Variants of an antibody Fv against a Spo0E family phosphatase

The target is a Spo0E family sporulation regulatory protein-aspartic acid phosphatase from Eubacteriales.

Target sequence (residues named without a prefix): MSKELMYIIITKMHLRLNDLIEKNDFNLLNEKVLHYSQRLDKVLSLYDRVVQRDKSYAFSLSHLNKAAKCN

Starting Fv (heavy and light chains prefixed H: and L:, each numbered sequentially): VH: EVQLVQSGAEVKKPGSSVKVSCKASGGVFILAAFSWVRQAPGQGLEWMGAIDPIDGTTNYAQKFQGRVTITADESTSTAYMELSSLRSEDTAVYYCARGSEETPEILYWGQGTLVTVSS VL: NFMLTQPHSVSESPGKTVTISCTRSSGRISNFFVQWYQQRPGSAPTTVIYEDDERPSGVPDRFSGSIDSSSNSASLTISGLKTEDEADYYCQSSDSSGNILVFGGGTKLTVL

Predicted complex (target, then binder):
């Protein structure tokens, strides 16, 4: 799954979470709000791992390119 | 558009096990939980359990704890439900069902798999 | 541990409005999402309402869901009844953890 798709999904989930909070009189301890927030946390954790992998790949590729030019 | 396609009908003897598959297409496999729900002839819907593919977490209804195993295989986009120690009372249609990226609540249903347990 | 209670059957004429109730035995129903499923004879269930009052794509707006905290119940309302609405209807909610799902016993809707 691409990081761009994950970002879109996370954005939609944040909007839905805001709607749930508003519908439940800003009660952040409501079970609906808590359960949805925990689900969003899992998706955010996956997103962070994907972003970190992309940074490591780009860094490694940059080093390979520099090595090739020195030859 | 999410689609759930289940394996074909099975006839089983008491004491054996059955494993039903549910192949998902569309959507993002790891972002929605899979539930398994059964329906005995002439009866209502009965939730058996679920798996969250993002971390492999499973939850089972107390009635099925110890007899049901639910698994997910991201590489094939397939969820499985295995029910062991089958009895005639386990004769039912077994459905897989799942939510979406935007809601964990059940939105999509498989076509159902008839499991008949008879001696 | 809780139950969801639905009437066994309801009936109404084409063009009219019907409401199917779903009463939660313990815990406040407003703290947990309620889903509604339609099952026509010989078919798999389909979702007509999720998260109390949301309609999936393709479900007509004559289907609506609501919550009544005072009676601790949810309702599915179907207006402009059509003969194709004749089906079994199930409500579903979750326990305090959000991880265990419970279905109501189902309601047979007859359109006469």
């Amino acid at each position: 799954m691409s990081k761009e798709l994950m970002y879109i999904i996370i954005t939609k989930m944040h909007l839905r979470l805001n709607d749930l909070i508003e519908k439940n009189d800003f009660n952040l301890l409501n079970e609906k709000v808590l359960h949805y927030s925990q689900r969003l946390d899992k998706v955010l954790s996956l997103y962070d791992r994907v972003v970190q992998r992309d940074k490591s790949y780009a860094f490694s590729l940059s080093h390979l390119n520099k090595a090739a030019k020195c030859n | 558009e999410v689609q759930l396609v289940q394996s074909g009908a099975e006839v089983k003897k008491p004491g054996s096990s059955v494993k039903v598959s549910c192949k998902a297409s569309g959507g993002v496999f790891i972002l929605a939980a899979f539930s398994w729900v059964r329906q005995a002839p002439g009866q209502g819907l009965e939730w058996m359990g679920a798996i969250d593919p993002i971390d492999g977490t499973t939850n089972y209804a107390q009635k099925f704890q110890g007899r049901v195993t639910i698994t997910a295989d991201e590489s094939t986009s397939t969820a499985y439900m295995e029910l062991s120690s089958l009895r005639s009372e386990d004769t039912a249609v077994y459905y897989c069902a799942r939510g979406s990226e935007e809601t964990p609540e059940i939105l999509y249903w498989g076509q159902g798999t008839l499991v008949t347990v008879s001696s | 541990n809780f139950m969801l209670t639905q009437p066994h059957s309801v009936s109404e004429s084409p063009g009219k409005t019907v409401t199917i109730s779903c009463t939660r035995s313990s815990g406040r129903i407003s703290n947990f999402f309620v889903q509604w499923y339609q099952q026509r004879p010989g078919s798999a269930p389909t979702t007509v309402i999720y998260e109390d009052d949301e309609r999936p794509s393709g479900v007509p707006d004559r289907f609506s869901g609501s919550i009544d905290s005072s009676s601790n119940s949810a309702s599915l309302t179907i207006s402009g009844l059509k003969t194709e609405d004749e089906a079994d209807y199930y409500c579903q909610s979750s326990d305090s953890s959000g991880n265990i799902l419970v279905f109501g016993g189902g309601t047979k809707l007859t359109v006469l």

Every structure and binding outcome described here comes from computation rather than experiment.

1. The first candidate is H:L31K + L:S30V + L:E51D. In the starting design, the current lead, H:Leu31 rests against Met1, Ile9 and Val43 and makes a backbone hydrogen bond to Arg39, L:Ser30 makes one to Lys32, and L:Glu51 pairs with Arg16. The variant is predicted to be by far the weaker binder and is set aside. It cannot be placed reliably on the target. Lysine may suit the hydrophobic patch poorly, and the shorter aspartate may miss Arg16, but no single swap can be blamed.

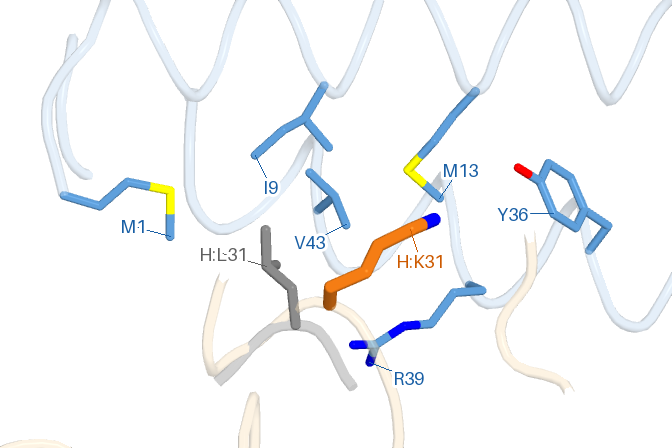
H:L31K near Met1, Ile9, Arg39 and Val43, with the old side chain gray, the new one orange and target residues blue. Here and below, any dashes link polar atoms that lie close in one sampled model; some don't hold up in repeat predictions, and the text doesn't count them.

2. H:P104D replaces a CDR-H3 proline that lies against Arg39. Following the swap, the modelled complex is about equally stable, and the current lead stays. Aspartate keeps the contact and adds a salt bridge to Arg39, whose benefit may be offset by the cost of stripping water from the charges.

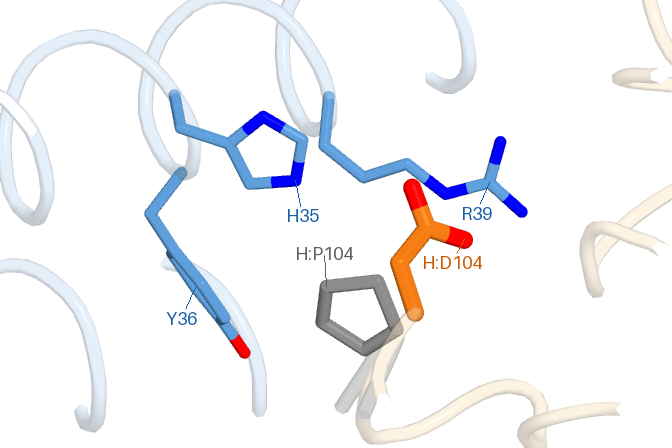
H:P104D with His35, Tyr36 and Arg39.

3. H:L31V shortens the CDR-H1 leucine that touches Met1, Ile9 and Val43. The prediction places this candidate about level with the current lead, which is retained. Valine keeps Met1 and the backbone bond to Arg39 but no longer reaches Ile9 or Val43, suggesting that a smaller hydrophobic side chain is enough here.

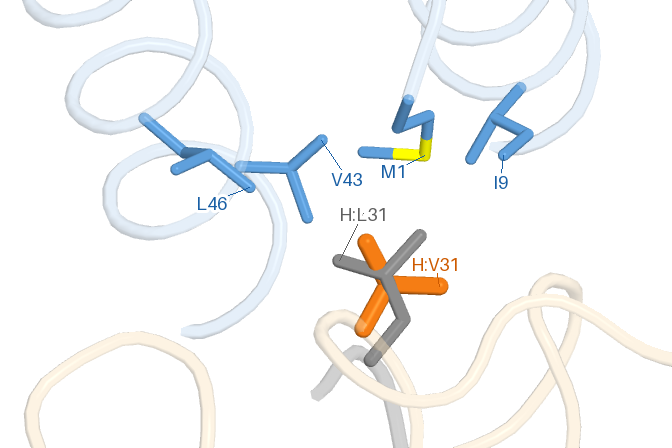
H:L31V with Met1, Ile9, Val43 and Leu46.

4. L:F33Y adds a hydroxyl to the CDR-L1 ring that sits against Leu20 and Lys32. Relative to the current lead, the predicted association is essentially unaltered, and the swap is not kept. Tyrosine touches Lys32 but not Leu20, and the main-chain hydrogen bond between L:Asn31 and Lys32 disappears. The contacts do not explain why these losses are tolerated.

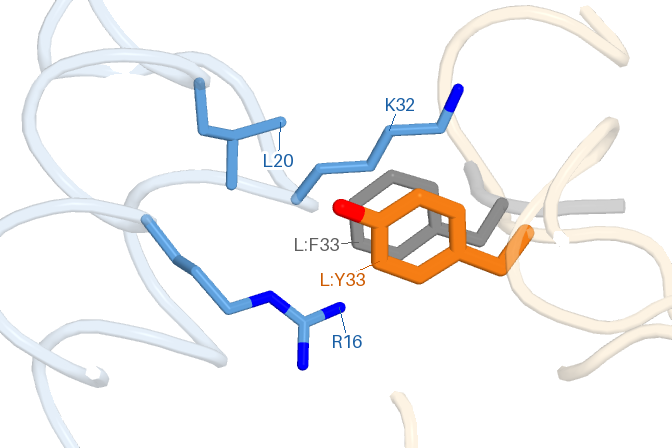
L:F33Y with Arg16, Leu20 and Lys32.

5. L:E54R reverses the charge of a CDR-L2 glutamate that only grazes Arg16. Versus the current lead, this variant is expected to be the stronger binder, and it takes over. L:Arg54 lies against Arg16, bringing like charges close together. Arginines can stack their flat guanidinium groups, and the loop's acidic residues may ease the repulsion, so the added packing plausibly outweighs the electrostatic cost.

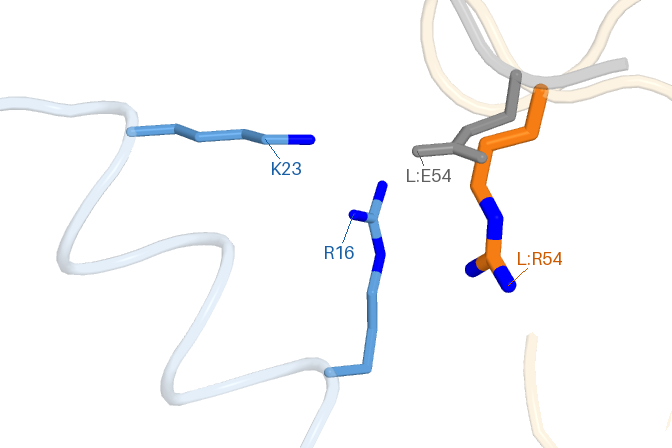
L:E54R with Arg16 and Lys23.

6. L:D52G removes the CDR-L2 side chain that forms a salt bridge with Lys32. The resulting complex is computed to be about as stable, so the current lead stands. Glycine makes no lasting contact with the target, while H:Pro104 now meets Tyr36. Either that contact compensates or the salt bridge contributes little.

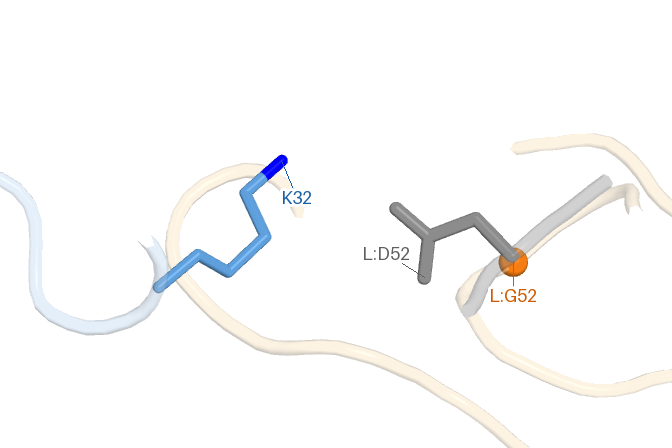
L:D52G with Lys32.

7. L:F32Q exchanges a CDR-L1 phenylalanine resting on Glu31 for glutamine. The calculation ranks this candidate above the current lead, and the swap is carried forward. Glutamine hydrogen-bonds to Glu31, and L:Ser96 and L:Ser97 gain backbone hydrogen bonds to His35, although L:Asn31 loses its bonds to Asn30 and Lys32. An amide donor is probably a better partner for a carboxylate than a nonpolar ring is.

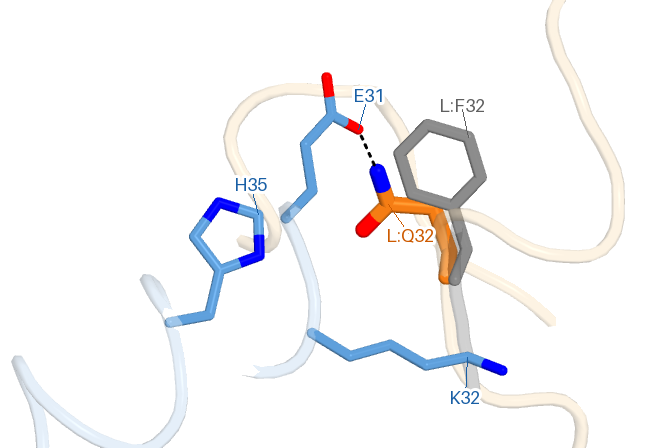
L:F32Q with Glu31, Lys32 and His35.

8. L:L101K replaces a CDR-L3 leucine that has no persistent contact with the target. It leaves the modelled association much as it is in the current lead and is not adopted. Lysine also stays clear of the target, which probably explains the indifference, though L:Gly98 acquires a backbone hydrogen bond to His35.

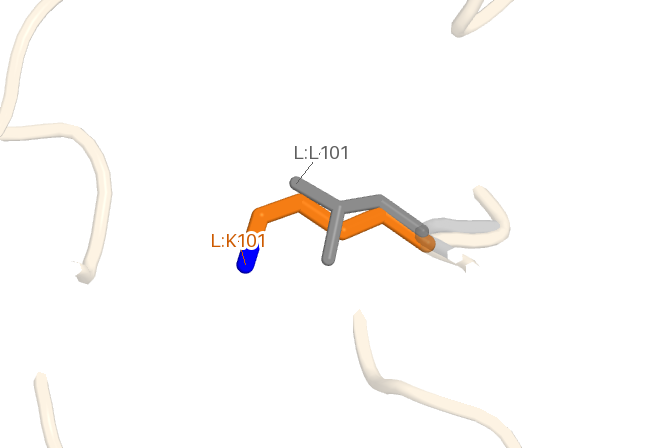
L:L101K, with no target residue near enough to be drawn.

9. H:V28I enlarges a CDR-H1 valine that touches Met1. The variant is predicted to bind about as well as the current lead, which stays in place. Isoleucine reaches Leu5 as well as Met1, but this small extension of hydrophobic contact seems insufficient on its own.

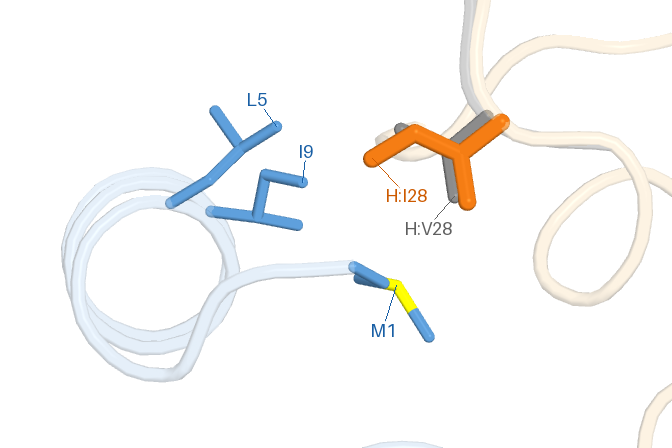
H:V28I with Met1, Leu5 and Ile9.

10. H:T57N + L:S30D + L:G98L alters a threonine that brushes Lys42, the serine with a backbone bond to Lys32, and a glycine that skims His35. Following these swaps, the modelled complex is less stable, and they are discarded. L:Asp30 preserves the backbone bond, but neither H:Asn57 nor L:Leu98 holds a target contact. L:Ser96 and L:Ser97 lose their bonds to His35 and H:Asp55 its packing against Lys42, while H:Pro104 gains Tyr36. Leucine may disturb a CDR-L3 shape that smaller residues allow, although its effect is not isolated.

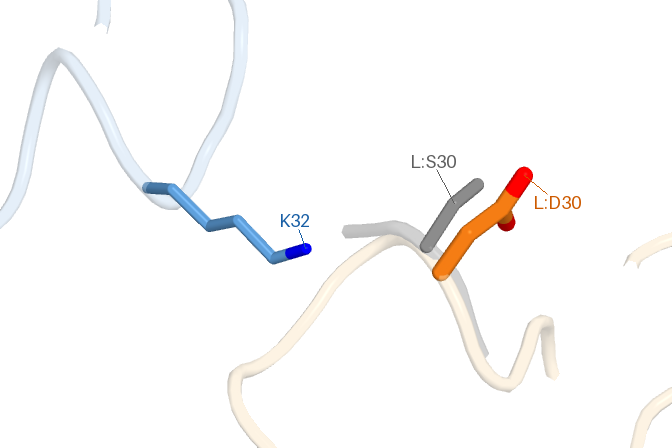
L:S30D with Lys32.

11. H:V28I + H:A32L + H:A33K changes the valine on Met1 and two CDR-H1 alanines that do not consistently reach the target. The prediction places this candidate above the current lead, which it replaces. H:Ile28 again spans Met1 and Leu5, whereas H:Leu32 and H:Lys33 only graze Arg39. L:Asn31 recovers its main-chain bond to Lys32 and L:Asp53 gains a salt bridge with Lys23, while packing is lost between H:Leu31 and Met1 and between H:Asp55 and Lys42. Since H:V28I alone is neutral, the gain appears to need one or both alanine swaps, perhaps through a change in how the loops sit.

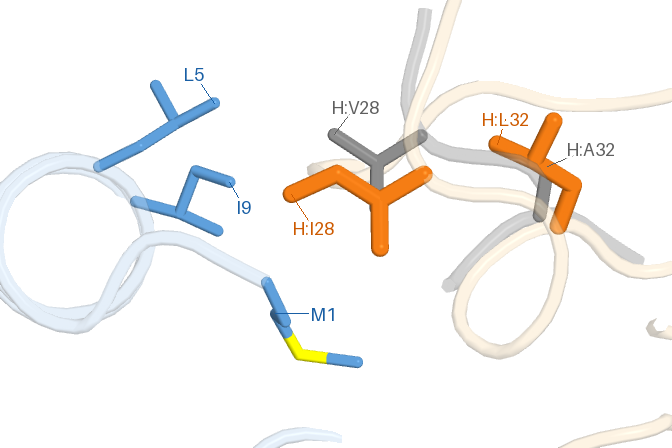
H:V28I + H:A32L with Met1, Leu5 and Ile9.

12. H:E102I replaces a CDR-H3 glutamate that lies against Lys12 and Met13, forms a salt bridge with Lys12 and makes a backbone hydrogen bond to Tyr36. The computed association is about the same as in the current lead, and the swap is not kept. Isoleucine touches Ile9 and Lys12 and retains the Tyr36 bond; H:Pro104 gains Arg39 and H:Ile54 loses Val43. Hydrophobic packing may make up for the missing charge pair.

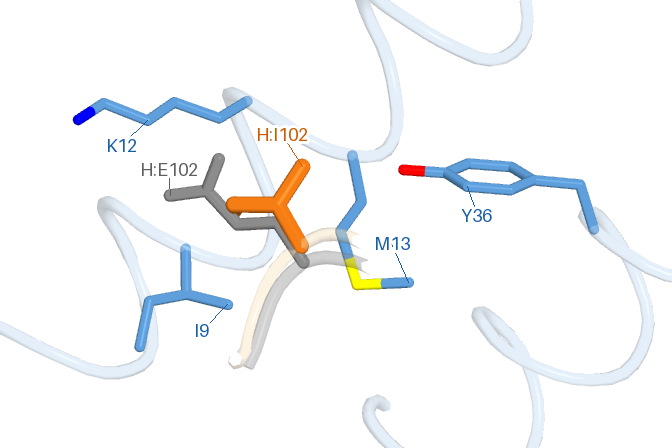
H:E102I with Ile9, Lys12, Met13 and Tyr36.

13. L:S97Y puts a large ring in place of a CDR-L3 serine with a backbone bond to His35. The variant is expected to be about as good a binder as the current lead, which remains. The His35 bond survives, plausibly because it does not depend on the serine side chain, though L:Asn31 loses its bond to Lys32.

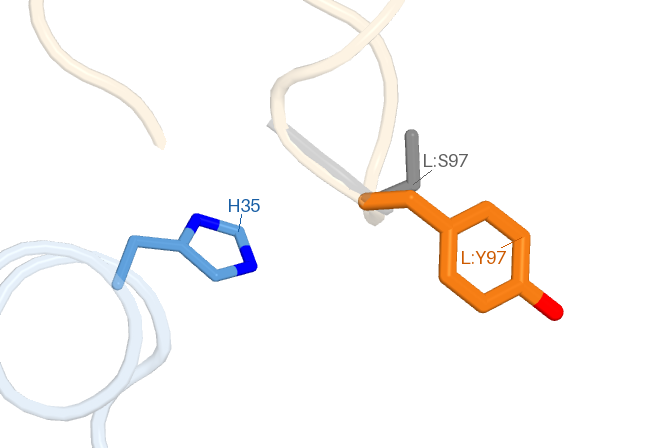
L:S97Y with His35.

14. H:K33Y + H:D52Q + H:E102N removes charges from the heavy chain: H:Lys33 grazes Arg39, H:Asp52 forms salt bridges with Arg39 and Lys42, and H:Glu102 engages Lys12, Met13 and Tyr36. Relative to the current lead, these swaps weaken the predicted association and are dropped. H:Tyr33 rests on Arg39, but H:Gln52 offers only a hydrogen bond to Lys42, and H:Asn102 keeps only the backbone bond to Tyr36. H:Asp55 gains packing against Lys42, while L:Asn31 loses its Lys32 bond and L:Asp53 its Lys23 salt bridge. Lost charge pairing is a likely cause, with asparagine lacking the packing that isoleucine supplies at H:102, but the swaps are not separated.

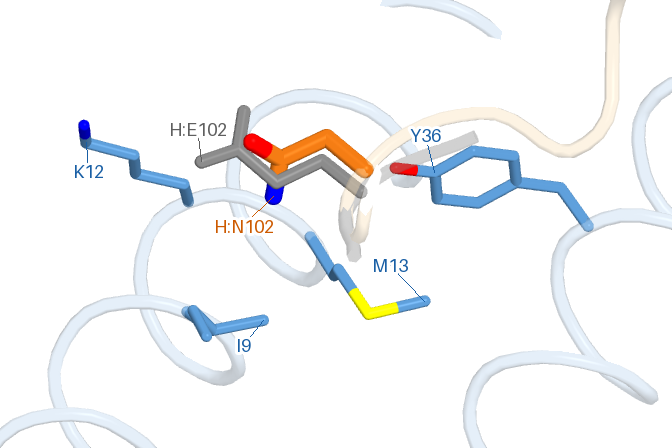
H:E102N with Ile9, Lys12, Met13 and Tyr36.

15. L:G98D gives an acidic side chain to the CDR-L3 glycine that skims His35. Afterwards the modelled complex is about equally stable, and the current lead is retained. Aspartate settles against His35, but the backbone bonds from L:Ser97 to His35 and from L:Asn31 to Lys32 are lost, so gain and loss may cancel.

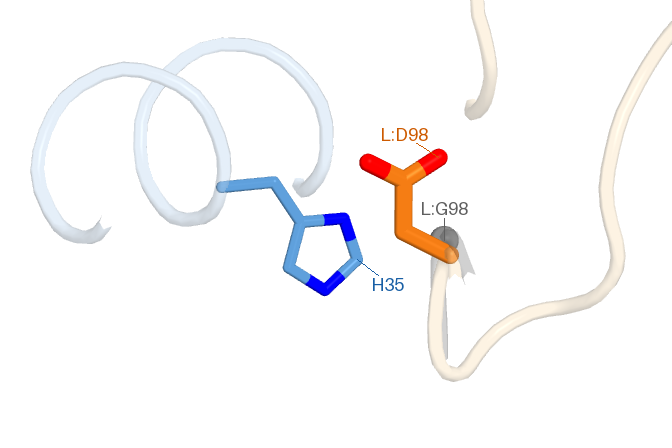
L:G98D with His35.

The best design overall is candidate 11, which carries H:V28I + H:A32L + H:A33K + L:F32Q + L:E54R. It is predicted to bind far better than the starting Fv, and its interface is modelled with confidence.

Final sequence: VH: EVQLVQSGAEVKKPGSSVKVSCKASGGIFILLKFSWVRQAPGQGLEWMGAIDPIDGTTNYAQKFQGRVTITADESTSTAYMELSSLRSEDTAVYYCARGSEETPEILYWGQGTLVTVSS VL: NFMLTQPHSVSESPGKTVTISCTRSSGRISNQFVQWYQQRPGSAPTTVIYEDDRRPSGVPDRFSGSIDSSSNSASLTISGLKTEDEADYYCQSSDSSGNILVFGGGTKLTVL

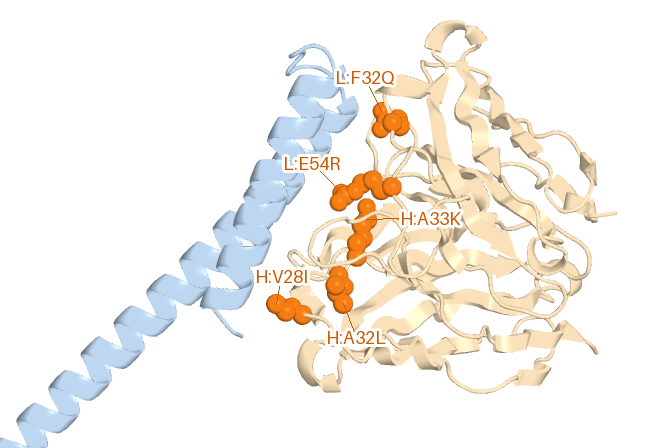
The whole final complex, with the target pale blue, the binder pale orange and side chains that differ from the start as orange spheres.

The predictions favor a binder that meets this largely basic helical surface with acidic side chains: H:Asp52 at Arg39 and Lys42, H:Asp55 at Lys42, H:Glu102 at Lys12, and L:Glu51, L:Asp52 and L:Asp53 at Arg16, Lys32 and Lys23 respectively. Not every pair is needed, since glycine serves at L:52 and isoleucine at H:102. Nonpolar residues cover the hydrophobic patches, with H:Ile28 on Met1 and Leu5, H:Leu31 on Val43, H:Ile54 on Val43 and Leu46, and L:Phe33 on Leu20. Backbone hydrogen bonds to Lys32, His35, Tyr36 and Arg39 complete the interface.

The clearest computed preferences are glutamine at L:32, facing Glu31, and arginine at L:54, against Arg16 despite the like charge. Larger residues at H:28, H:32 and H:33 are favored as a set. What to avoid is less certain, because it rests on combined swaps: the predictions caution against lysine at H:31 together with a shortened acid at L:51, neutral amides at both H:52 and H:102, and changes that pull CDR-L3 away from His35.